Tuning a nanobody against an acylphosphatase-like domain

The target was an acylphosphatase-like domain-containing protein from an unclassified member of the Bacteroidota, and this sequence may be just one domain of it: MDMKKHLDILIHEDLRNTGFVFLLLKKARHLDLAGRVGYNSNGEVFIEVEGFSDQFELLVDYCKKNPNSGENTRIEILPGEVKNYYNFEMSVF

The binder was a 113-residue nanobody, which started as: EVQLVESGGGVVQPGGSLRLSCVASRINFKTAIMAWYRQTPGNQRDWLATIISEKVTVYADSVKGRFTVSRDNAKNTVYLQMNSLRPEDTALYYCRDEGPQYWGQGTLVTVSS

The site took in the target's N-terminal stretch (M1 to L7), one face of a helix (S53 to K64) and a strand with its flanking loops (E71 to E81). Residues are numbered sequentially along each chain, not by an antibody scheme. Every structure and binding effect here was computed, and none was measured.

The starting design, which had no reliable pose on the target, served as the first lead. Given V58->L in CDR2, its predicted binding dropped. Leucine offered a slightly longer hydrophobic side chain, but the mutant found no reliable pose either, so contacts could not explain the drop.

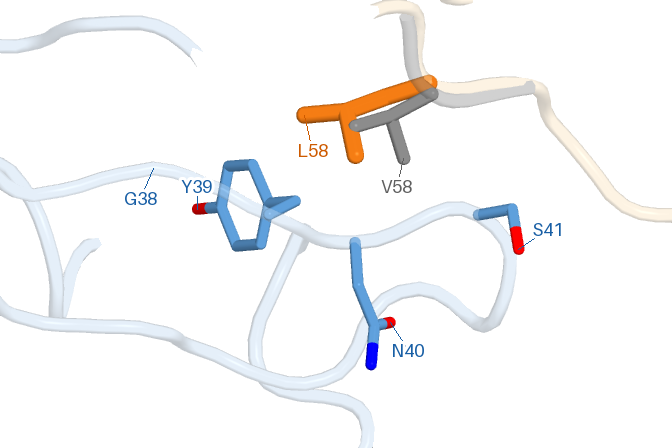
V58->L near target G38 to S41, with the old binder laid onto the new pose, the old side chain gray, the new one orange and target residues blue. Here and below, any dashes link polar atoms that lie close in one sampled model; the description keeps to bonds found in a majority of the models.

Introducing N28->I in CDR1 lowered predicted binding. A polar amide gave way to a greasy side chain, but placement remained uncertain and the cause unclear.

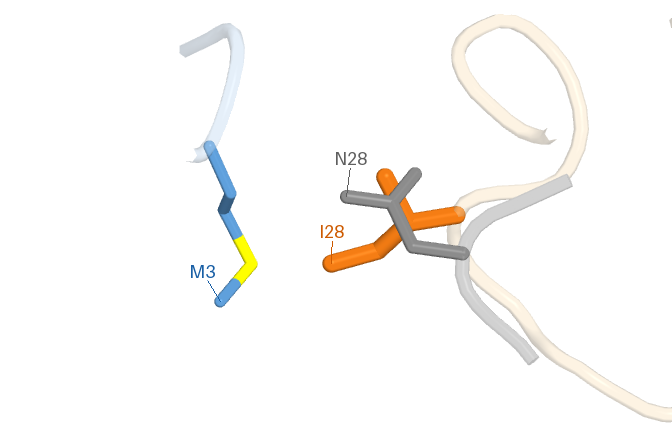
N28->I near target M3, with the old binder laid onto the new pose.

Applied together, T50->S in CDR2 and R96->Y in CDR3 were predicted to be detrimental. One removed a methyl group and the other traded a charge for a ring. Without a trustworthy pose or separate mutants, neither could be singled out.

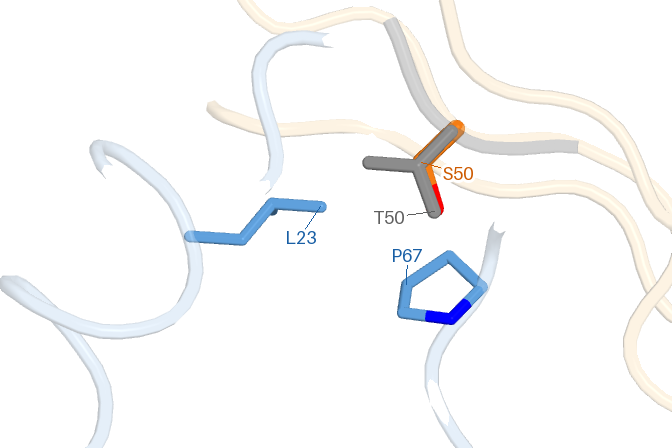
T50->S near target L23 and P67, with the old binder laid onto the new pose.

With I27->S in CDR1 and E98->Y in CDR3, predicted affinity rose sharply, and a defined pose appeared. S27 made no consistent contact. Y98 lay against the target's I77, L78 and P79 and hydrogen-bonded to the backbone of I77. Tyrosine can cover a hydrophobic patch while still making a polar contact, which made it the likelier contributor, though this mutant could not separate the two swaps. Both went into the current lead.

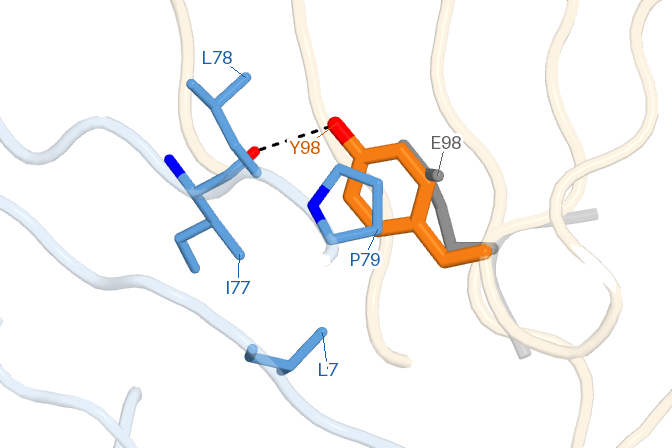
E98->Y with target L7, I77, L78 and P79.

K55->R in CDR2 was a probable improvement. The lysine had only grazed the target's E57, whereas arginine formed a salt bridge with it. The charge was unchanged, so arginine's longer reach and broad guanidinium group presumably made the difference. R55 joined the current lead.

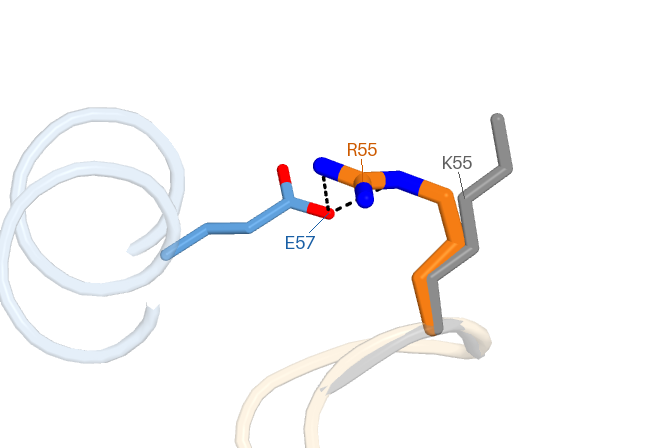
K55->R with target E57.

Reverting two positions, R55->K and Y98->E, was likely a major setback. K55 did not hold the salt bridge, and E98 merely brushed the target's P79 and G80. The pose shifted, and in CDR1 the binder's N28 lost its hydrogen bond to target M1 while T31 let go of target D2. S27 was still present, so it apparently could not account for the earlier gain on its own.

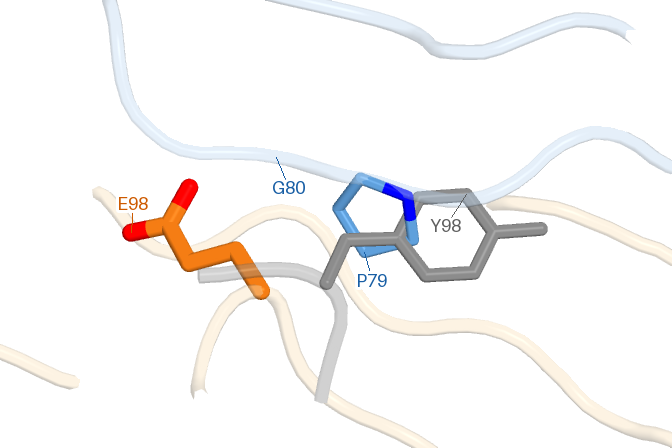
Y98->E near target P79 and G80, with the old binder laid onto the new pose.

Given Y98->G alone, predicted binding dropped steeply. The packing along the target's I77 to P79 and the hydrogen bond to I77 gave way to glancing contacts with P79, G80 and E81 in a different pose. This isolated the tyrosine and suggested that it anchored the whole arrangement.

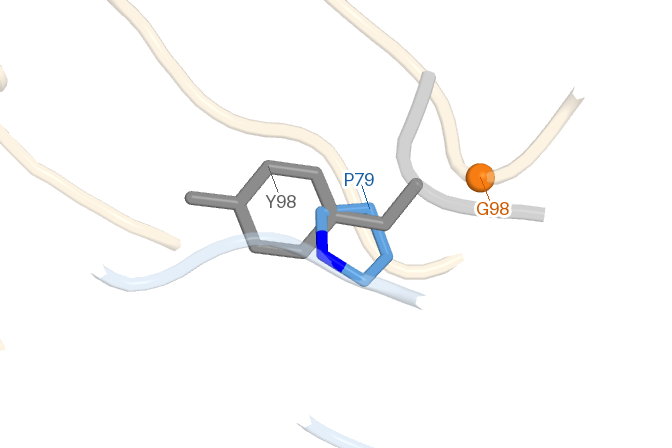
Y98->G near target P79, with the old binder laid onto the new pose.

Introducing T31->L in CDR1 lowered predicted binding. Threonine had hydrogen-bonded to the target's D2 and, through its backbone, to K5. Leucine still leaned on D2 but lost both bonds, its backbone bonding to target S53 instead. Binder N28 also lost its bond to target M1. A new salt bridge from binder R55 to target D61 apparently did not make up for the looser hold on the N-terminus.

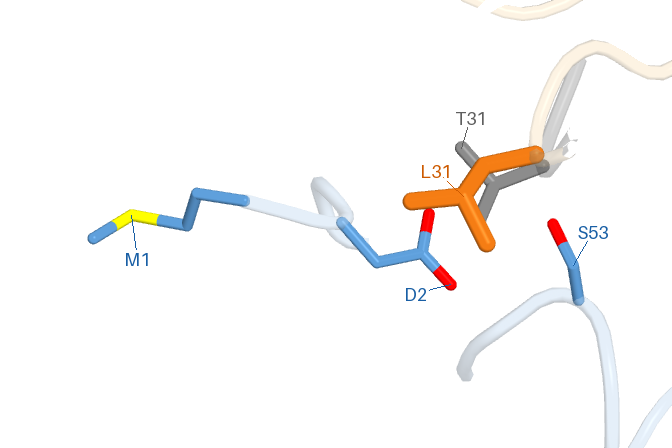
T31->L with target M1, D2 and S53.

Applied together in CDR2, I52->V and R55->P were predicted to be highly detrimental, and no reliable pose remained. I52 had nestled against the target's F56, E57, V60 and I77, and valine was a carbon shorter. Proline removed the salt bridge to E57 and constrained the loop's backbone. Either swap, or both, could have been responsible.

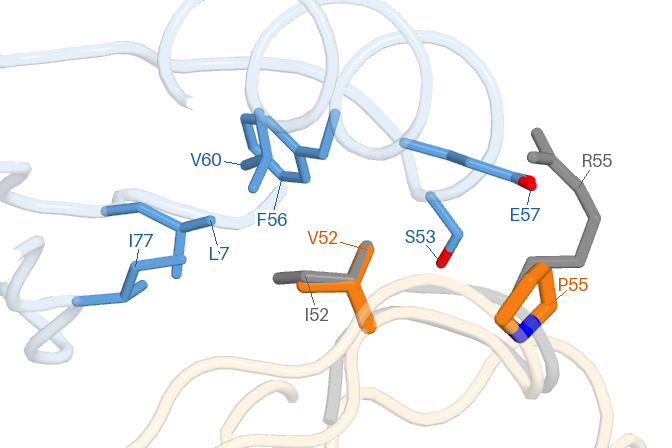
I52->V and R55->P with target L7, S53, F56, E57, V60 and I77.

With G99->T in CDR3, predicted affinity rose. Glycine had scarcely reached the target's K5, while threonine rested against both M3 and K5. That added contact seemed to outweigh the loss of a hydrogen bond from binder Q101 to the backbone of target G80. T99 was carried into the current lead.

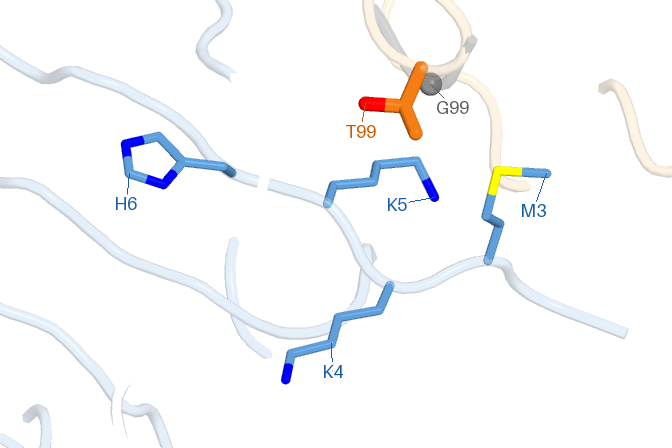
G99->T with target M3, K4, K5 and H6.

T31->S with Y98->E was a probable severe impairment, leaving no dependable pose. Serine kept a hydroxyl at position 31, but glutamate replaced the ring that had covered the target's L7, I77, L78 and P79. The earlier losses at position 98 made that swap the main suspect, and serine's own effect stayed unknown.

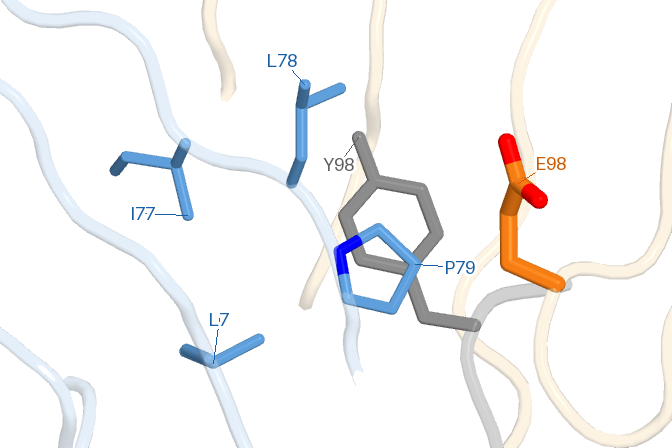
Y98->E with target L7, I77, L78 and P79.

P100->L in CDR3 was likely a large setback. The proline had hardly touched the target's M3, yet without it the binder could no longer be placed reliably. Contacts did not explain this, though proline's rigidity may have helped hold the neighboring Y98 and T99 in position.

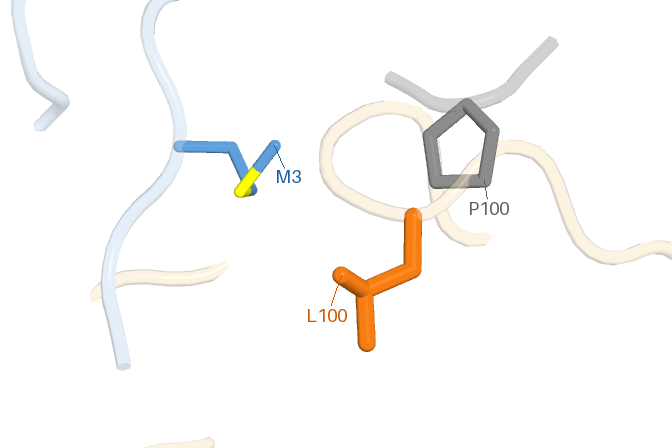
P100->L with target M3.

Given V56->Q in CDR2, predicted binding dropped sharply. Valine had sat against the target's E57 and V60. Glutamine kept those contacts and added hydrogen bonds to K64 and the backbone of E57, while binder I33 picked up target S53. However, the binder's W47 came off target L78, I52 came off I77, and T99 came off M3. The longer, polar side chain seemed to have gained its bonds at the cost of hydrophobic packing across the interface.

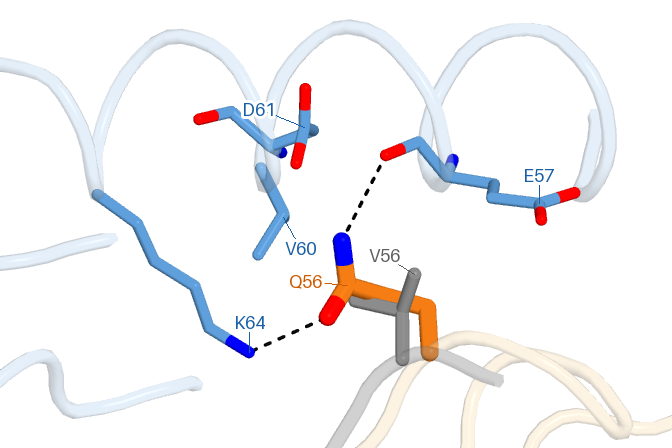
V56->Q with target E57, V60, D61 and K64.

Introducing I52->N in CDR2 greatly lowered predicted binding and left the pose uncertain. Asparagine is close to isoleucine in size but polar, and it was probably a poor match for the greasy patch formed by the target's F56, V60 and I77.

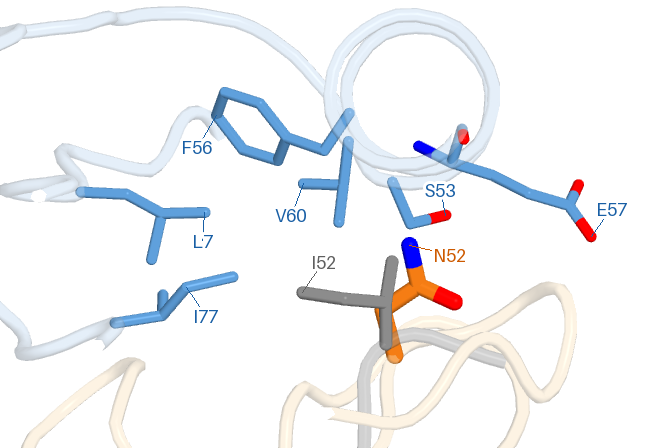
I52->N laid onto the earlier pose, with target L7, S53, F56, E57, V60 and I77.

Applied to the current lead, T31->Y was predicted to be roughly neutral. Tyrosine gave up the hydrogen bond to the target's D2 but lay against M1 and D2, while binder N28 lost its packing on M1. Its backbone bonded to both K5 and S53 of the target. The D2 bond thus looked dispensable, and keeping the K5 bond may be why tyrosine fared better than leucine had. The lead kept T31.

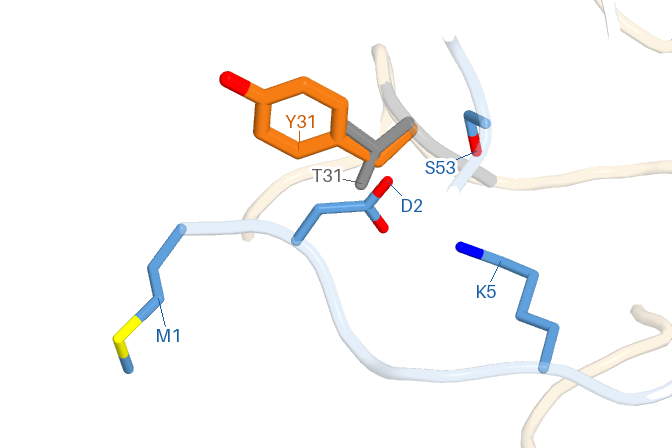
T31->Y with target M1, D2, K5 and S53.

With R55->W in CDR2, predicted affinity fell steeply, and no convincing pose survived. Tryptophan could not form the salt bridge to the target's E57. Since lysine had supported a pose without a firm bridge, the ring's bulk probably hurt as well.

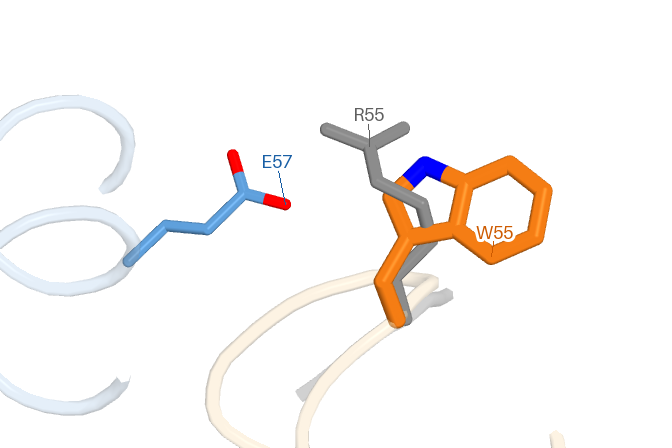
R55->W laid onto the earlier pose, with target E57.

Q101->W in CDR3 was a probable severe impairment. Glutamine had rested on the target's P79, and the mutant had no reliable pose. A large, rigid ring may not have fitted beside that loop, though no contacts were available to confirm it.

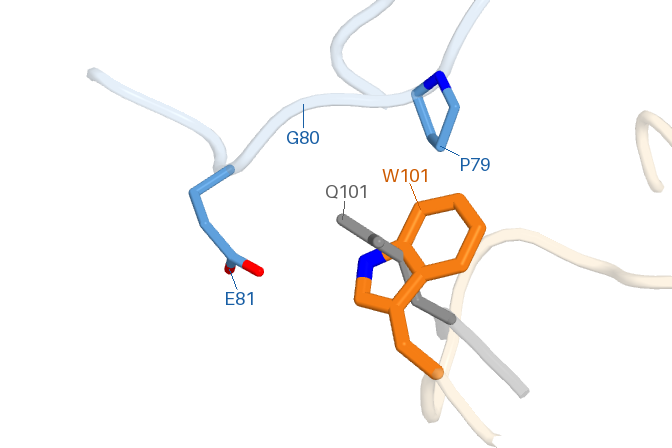
Q101->W laid onto the earlier pose, with target P79, G80 and E81.

The best design overall carried I27->S, K55->R, E98->Y and G99->T. It was predicted to bind far better than the start, with a confidently modelled interface. Its sequence was: EVQLVESGGGVVQPGGSLRLSCVASRSNFKTAIMAWYRQTPGNQRDWLATIISERVTVYADSVKGRFTVSRDNAKNTVYLQMNSLRPEDTALYYCRDYTPQYWGQGTLVTVSS

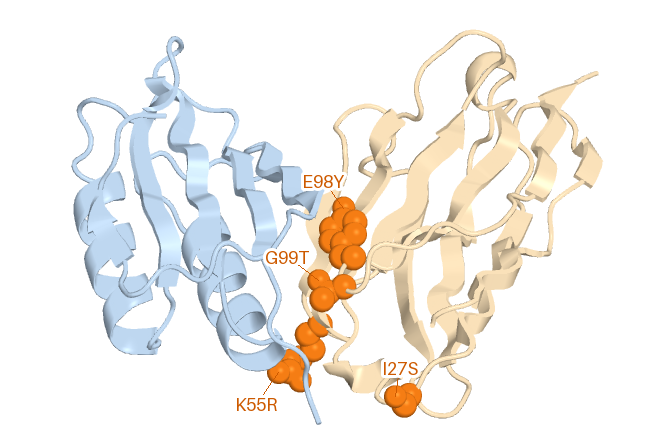
The final complex, with the target pale blue, the binder pale orange and the side chains that differ from the start as orange spheres.

The predictions favored a hydrophobic core built on two binder positions: tyrosine at 98, covering the target's L7 and I77 to P79 and bonding to the I77 backbone, and isoleucine at 52, against F56, V60 and I77. Around it, the binder's I33, W47, T50, V58 and R96 added packing, and its framework D61 paired with target R74, though none of these was tested alone in a defined pose.

On the target's helix, the predictions favored arginine at binder position 55 to pair with E57, and a compact valine at 56. The target's N-terminal stretch was best served by threonine at binder position 99 and by threonine or tyrosine at 31, both of which kept the backbone bond to K5. The things to avoid were stripping the ring from 98, placing a polar amide at 52 or 56, putting tryptophan at 55 or 101, and using leucine in place of T31 or P100. Extra hydrogen bonds were no bargain in these models when they came with a loss of hydrophobic packing.